Nanobody variants against a DUF4177 domain-containing protein

The target is a DUF4177 domain-containing protein from Streptomycetaceae.

Target sequence, possibly a single domain: MTWEQDHAVYRVYFWDTASNQSHEYQVSEADVDEVLDWTRREAESQGWTYTVYAQVSDEGRPGLVRLCGVMGDPFAA

Starting nanobody, numbered sequentially along the chain: EVQLVESGGGLVQPGGSLTLSCAASGSGWTVLIQAWYRQAPGKKRELVAGIDNEGTTNYMDSVKGRFTISRDNAKNSVYLQMNSLRAEDTAVYYCTAEFHHIGSSMSIQYWGQGTLVTVSS

All structures and binding outcomes here are computed predictions, with no experimental measurements behind them.

Round 1. What's the verdict on Met106→Trp in the binder's CDR3 loop?

Prediction: Unfavourable, with weaker binding expected than for the starting design. Met106 nestles among the target's Val27, Ala30, Glu34 and Trp38, between a strand and a helix. The tryptophan variant cannot be placed reliably, perhaps because rigid rings fit poorly where a flexible chain sat.

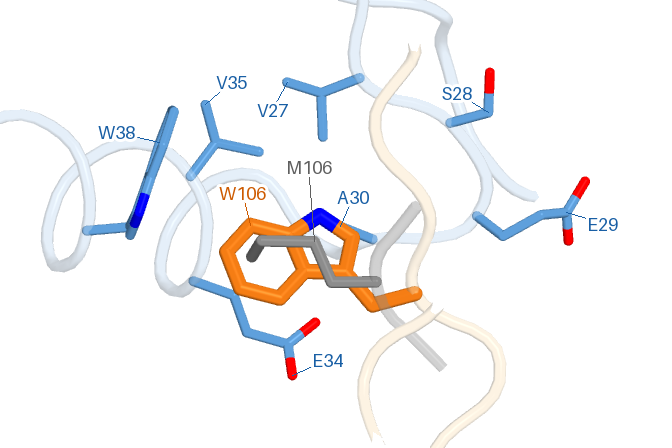
Met106→Trp beside target Val27, Ala30 and Trp38, with the old side chain gray, the new one orange and target residues blue. Here and below, any dashes link polar atoms that lie close in one sampled model; only those that persist from model to model count as bonds in the text.

Round 2. Imagine a binder that differs from the starting design only by Ile108→Val in CDR3. How would its affinity compare?

Prediction: Comparable modelled affinity, so the starting design stays. Both residues touch the target's Tyr25, Val27 and Trp38, a hydrophobic patch that seems to tolerate a slightly smaller partner.

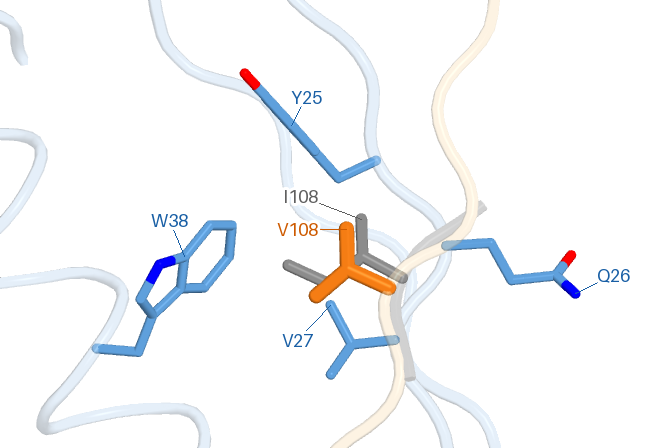
Ile108→Val beside target Tyr25, Val27 and Trp38.

Round 3. Would you expect Met106→Gln/Gln109→Asn, both in CDR3, to help the binder engage the target?

Prediction: No, it should greatly hinder engagement. Met106's hydrophobic contacts and Gln109's backbone hydrogen bond to target Gln26 give way to an uncertain binding arrangement. Polar glutamine may suit the methionine's niche poorly, but the two changes are not tested separately.

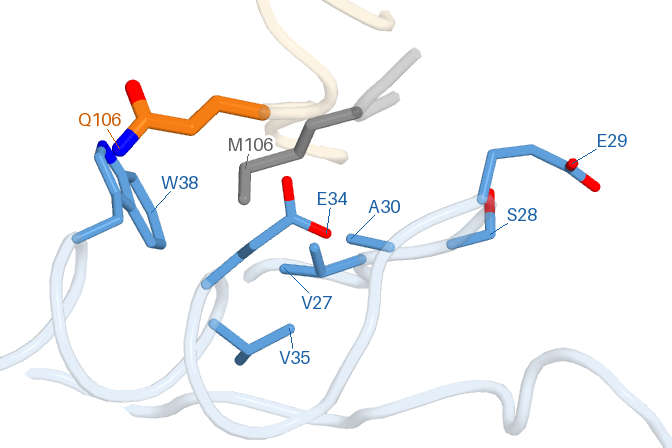
Met106→Gln, overlaid on the earlier design's pose, near target Val27, Ala30 and Trp38.

Round 4. Would the CDR3 variant Ser107→Asp/Ile108→Val bind more weakly than the starting design, or more strongly?

Prediction: Probably neither; computed binding is roughly equal. Asp107 keeps serine's backbone bond to target Ser28 and adds contact with target Glu29, whose like charge may offset any benefit. Val108 retains isoleucine's partners.

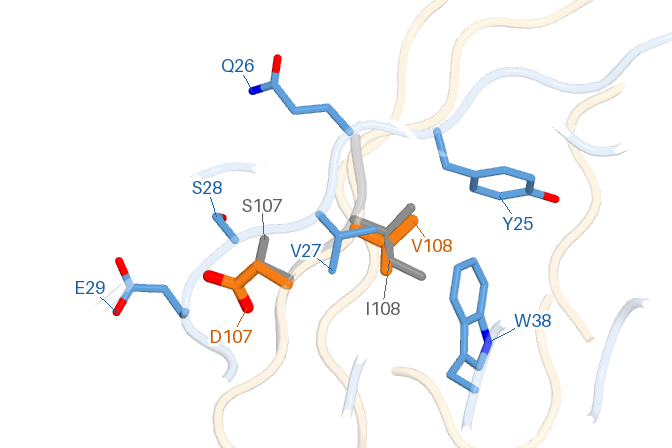
Ser107→Asp/Ile108→Val with target Tyr25, Ser28, Glu29 and Trp38.

Round 5. Your budget covers only variants that improve binding. Does Ser107→Leu qualify?

Prediction: It qualifies; predicted binding goes up, and Leu107 is carried forward. The backbone bond to target Ser28 persists, and leucine rests against target Glu29, although binder Val2 leaves target Tyr25. Leucine plausibly covers the carbon portion of the glutamate without the repulsion aspartate would bring.

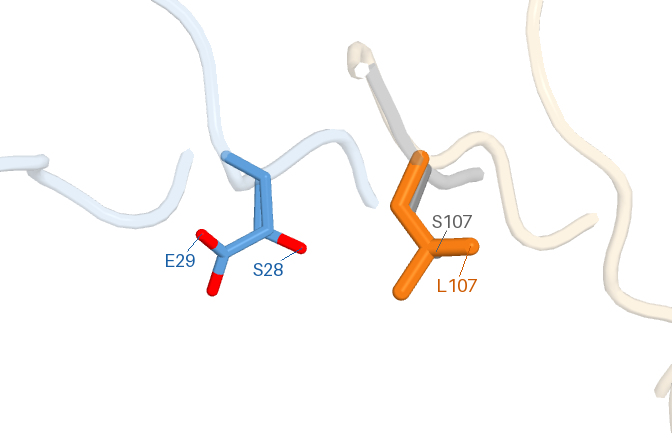
Ser107→Leu beside target Ser28 and Glu29.

Round 6. What's the verdict on Gln109→Leu?

Prediction: Unfavourable, with weaker computed binding than the best design so far. Leucine keeps the backbone bond to target Gln26 and adds packing there. However, among other contacts gained and lost, the binder's framework loses Arg45's salt bridge and Trp111's backbone bond to target Glu24. Those losses may contribute without being the whole explanation.

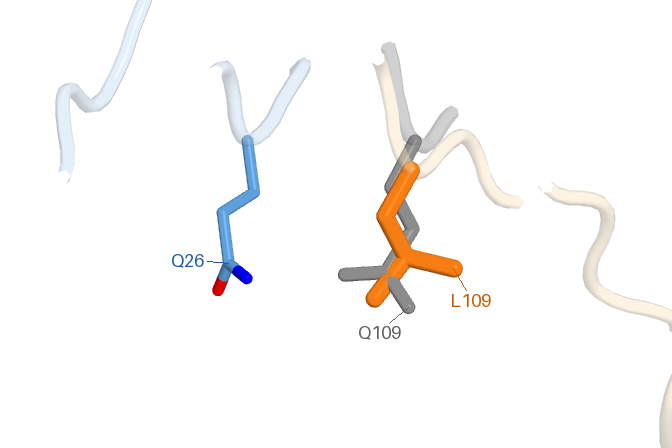
Gln109→Leu beside target Gln26.

Round 7. Imagine the best design so far with only Ile108→Leu added. How would its affinity compare?

Prediction: Modelled affinity is roughly unchanged, so Ile108 stays. Leucine meets the same target residues, Tyr25, Val27 and Trp38. The framework's two links to target Glu24 disappear here too, suggesting that losing them need not be costly.

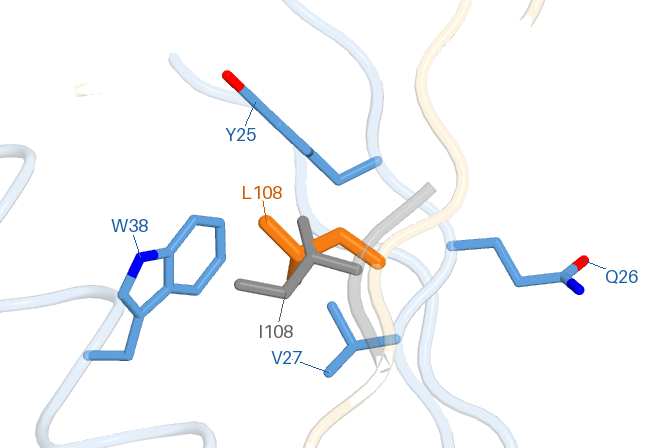
Ile108→Leu against target Tyr25, Val27 and Trp38.

Round 8. Would you expect Phe99→Ile in CDR3 to help engagement?

Prediction: No, it should hinder engagement severely. Neither residue makes lasting contact with the target, yet binder Tyr110 loses its hydrogen bond and packing with target His23, and binder Trp111 loses its backbone bond to target Glu24. Phenylalanine may support the loop shape that presents these residues.

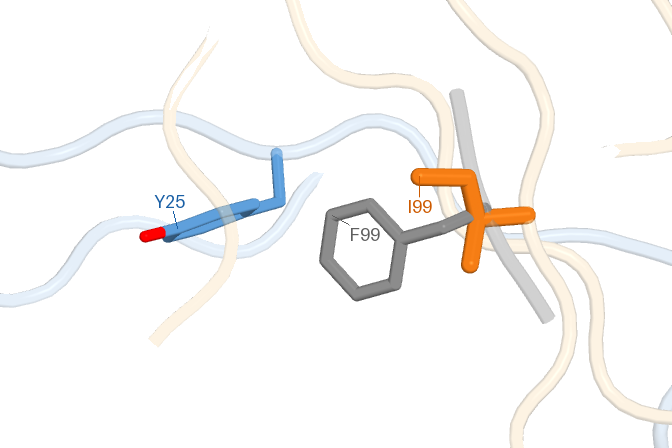
Phe99→Ile with target Tyr25.

Round 9. Would the Phe99→Met variant bind more weakly than the best design so far, or more strongly?

Prediction: Weaker binding is expected, so Phe99 stays. Methionine also has no stable target partner. The binder shifts, separating its Tyr110 from target His23 and breaking its Arg45 salt bridge to target Glu24. A flexible chain may replace the ring's support better than branched isoleucine does, though incompletely.

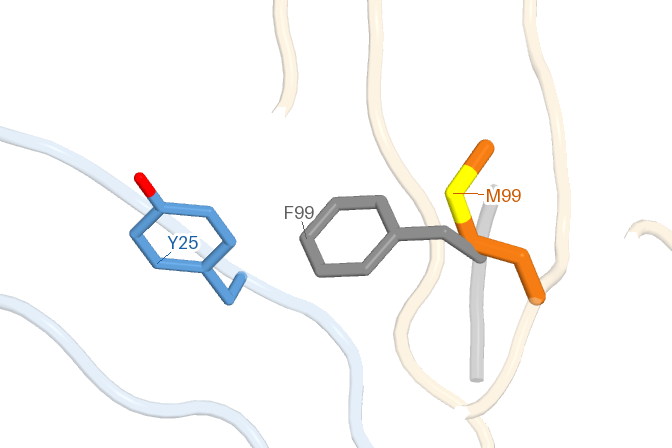
Phe99→Met with target Tyr25.

Round 10. You can afford only variants that improve binding. Does His101→Arg/Ile108→Leu in CDR3 qualify?

Prediction: It does; computed binding rises, and both changes are kept. His101 lies against target Trp38, whereas Arg101 forms a salt bridge with target Glu34, despite the target's positive Arg41 nearby. Leu108 keeps isoleucine's partners and is neutral alone in round 7, so arginine probably supplies the gain.

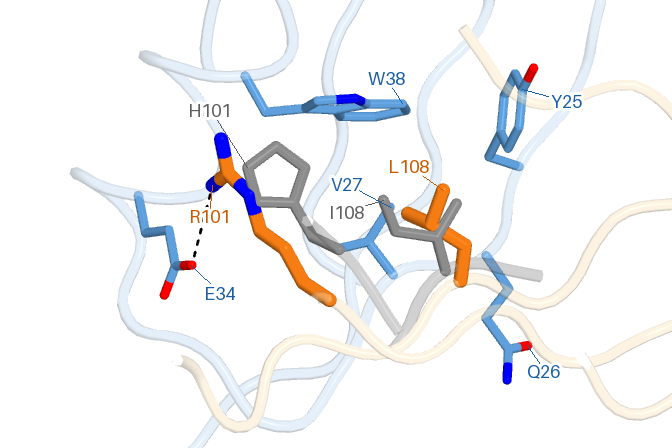
His101→Arg/Ile108→Leu with target Tyr25, Val27, Glu34 and Trp38.

Round 11. What's the verdict on Thr57→Ile in CDR2?

Prediction: Neutral. Predicted binding is about the same, and Thr57 stays. Neither side chain touches the target consistently, so the added hydrophobic surface apparently has nothing to engage.

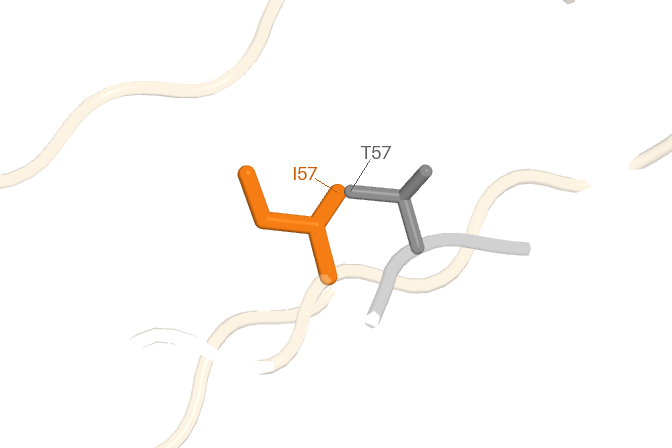
Thr57→Ile, with no target residue close enough to draw.

Round 12. Imagine a binder that differs from the best design so far only by Met106→Tyr. How would its affinity compare?

Prediction: Lower modelled affinity. Tyrosine still reaches the target's Ala30, Glu34 and Trp38, but loses methionine's contact with Val27 and backbone bond to Glu29. Binder Arg101 also loses its salt bridge, although the framework regains its links to target Glu24. As with tryptophan, a ring seems to fit this niche poorly.

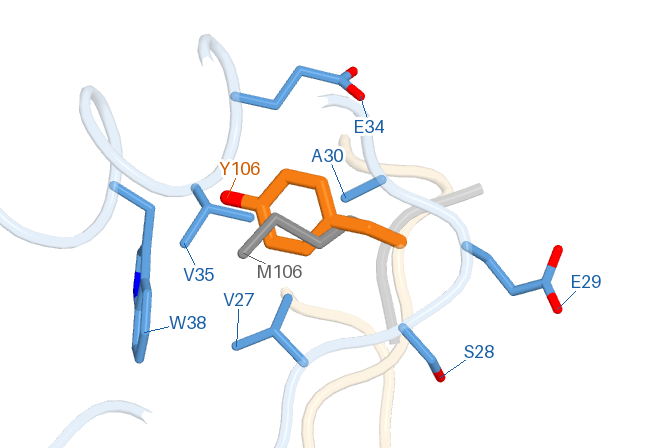
Met106→Tyr among target Val27, Ala30, Glu34 and Trp38.

Round 13. Would you expect Met106→Lys to help engagement?

Prediction: No, engagement should be much poorer. Where methionine sits between the target's strand and helix, the lysine variant has no dependable placement. Lysine is similarly long and flexible, so the cost of burying its charge is a likely cause.

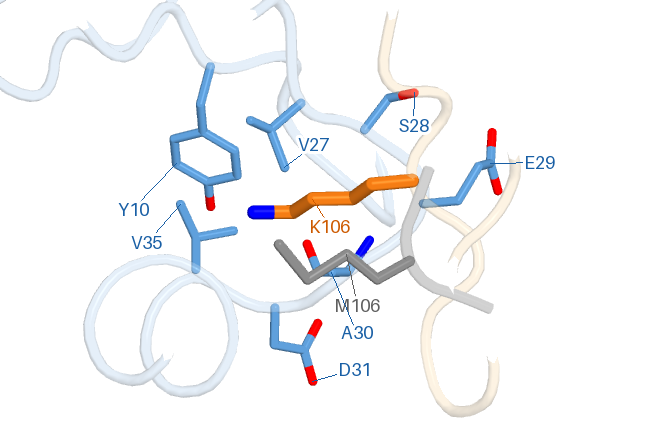
Met106→Lys, overlaid on the earlier design's pose, near target Val27, Ala30 and Val35.

Round 14. Would Leu107→Thr/Leu108→Ser bind more weakly than the best design so far, or more strongly?

Prediction: Far weaker binding is expected. Thr107 keeps the backbone bond to target Ser28 but no longer touches Glu29. Ser108 reaches target Tyr25 and Val27 but not Trp38, which binder Arg101 now contacts. Smaller, polar side chains probably sacrifice hydrophobic burial, though each change's share is unknown.

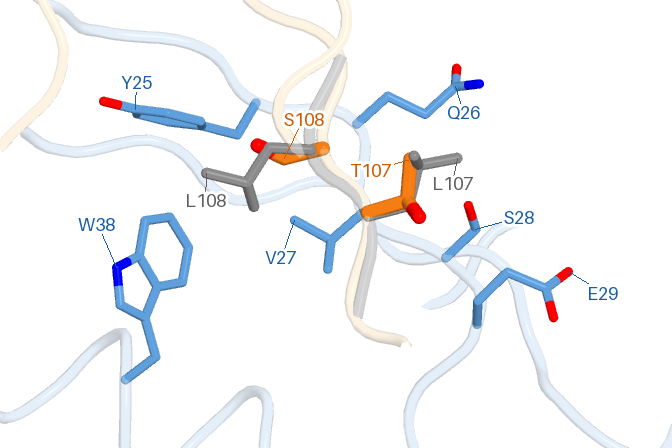
Leu107→Thr/Leu108→Ser with target Tyr25, Val27, Glu29 and Trp38.

Round 15. Only improved binders fit your budget. Does Gln109→Trp/Tyr110→Ile in CDR3 qualify?

Prediction: It doesn't; computed binding is flat. Trp109 preserves the backbone bond to target Gln26. Ile110 still touches target Tyr25 but gives up tyrosine's hydrogen bond to His23 and its packing against His23 and Glu24. Either those contacts matter little or the two changes offset each other.

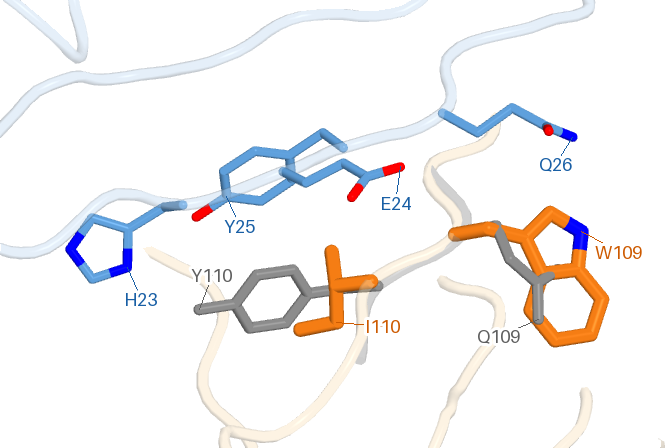
Gln109→Trp/Tyr110→Ile along target His23, Glu24, Tyr25 and Gln26.

Round 16. What's the verdict on Ser104→Met/Tyr110→Thr in CDR3?

Prediction: Unfavourable, with weaker modelled binding. Met104 lacks serine's hydrogen bond to target Glu34, which also loses its contacts with binder Arg101 and Met106. Thr110 stays against target Tyr25 and trades the hydrogen bond with His23 for one to the Glu24 backbone. Disruption around Glu34 is a plausible cause, but neither change is isolated.

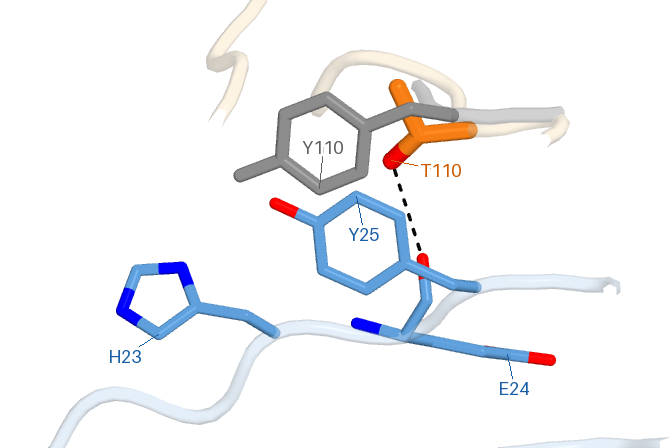
Tyr110→Thr beside target His23, Glu24 and Tyr25.

Round 17. Imagine the best design so far altered only by Ser104→Gly/Leu108→Ile. How would its affinity compare?

Prediction: Lower computed affinity. Glycine has no hydroxyl to offer target Glu34, and binder Arg101 again loses its salt bridge there. Ile108 keeps leucine's partners. Isoleucine and leucine tie in round 7, which points toward the loss of Ser104, although that comparison uses an earlier design.

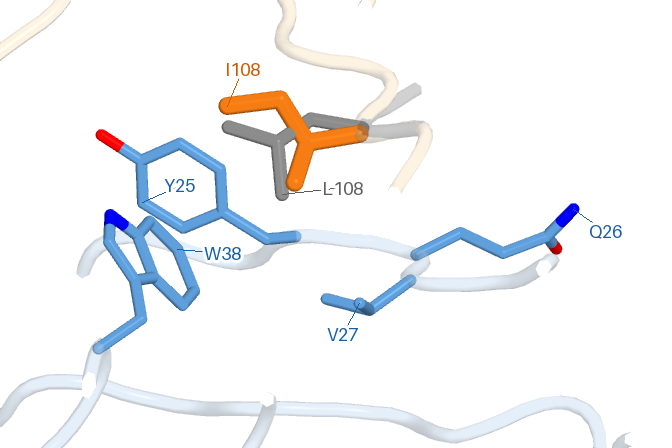
Leu108→Ile against target Tyr25, Val27 and Trp38.

Round 18. Would you expect Val31→Pro in CDR1 to help engagement?

Prediction: Yes, it should help greatly, and Pro31 is carried forward. Neither residue holds a contact with the target. Elsewhere, binder Arg101 gains a salt bridge to target Asp37, and binder Arg45 regains one to target Glu24 while nearing the like-charged Arg11. The binder's Val2, Trp29 and Ser105 lose contacts. Proline restricts the backbone and may settle the loops in a more favourable arrangement.

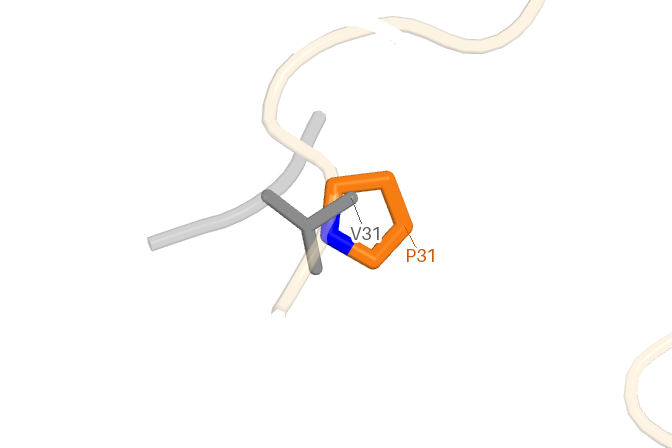
Val31→Pro, with no target residue near enough to show.

Round 19. Would the Leu108→Phe variant bind more weakly than the best design so far, or more strongly?

Prediction: Much weaker binding is expected, so Leu108 stays. Phenylalanine touches the same target residues, Tyr25, Val27 and Trp38, but binder Arg101 loses its salt bridges to target Glu34 and Asp37 and its contact with Trp38. The larger ring may crowd arginine away from the helix.

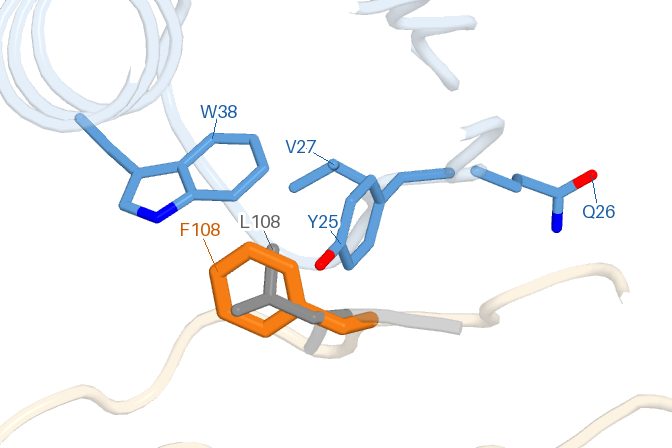
Leu108→Phe against target Tyr25, Val27 and Trp38.

The best design overall carries Val31→Pro/His101→Arg/Ser107→Leu/Ile108→Leu. It is predicted to bind far better than the starting design, with a confidently modelled interface.

Final sequence: EVQLVESGGGLVQPGGSLTLSCAASGSGWTPLIQAWYRQAPGKKRELVAGIDNEGTTNYMDSVKGRFTISRDNAKNSVYLQMNSLRAEDTAVYYCTAEFHRIGSSMLLQYWGQGTLVTVSS

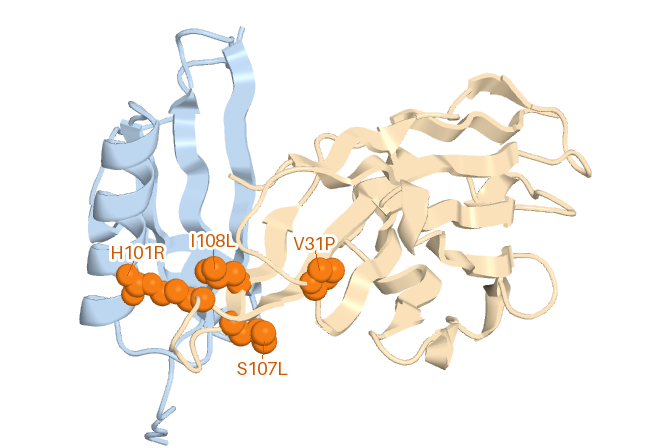
The final complex, with the target pale blue, the binder pale orange and side chains that differ from the start as orange spheres.

The predictions favour a binder that pairs with the target's strand and reaches across to its helix. Binder residues 107, 109 and 111 make backbone hydrogen bonds to target Ser28, Gln26 and Glu24, while Met106 and Leu108 cover the hydrophobic surface around target Val27 and Trp38. Position 106 does best with flexible, uncharged methionine, position 108 with a medium-sized aliphatic side chain, and position 107 with leucine against target Glu29.

Around that core, the predictions favour Arg101 facing the target's acidic Glu34 and Asp37, with Ser104 also bonding to Glu34. The binder's Phe99 and Pro31 are preferred despite lacking direct contacts, probably because they shape the loops. Positions 109 and 110 tolerate one paired replacement, but nothing tried improves on glutamine and tyrosine. The changes to avoid are aromatic rings or lysine at 106, phenylalanine at 108, leucine at 109, small polar residues at 107 and 108 together, and removal of the ring at 99.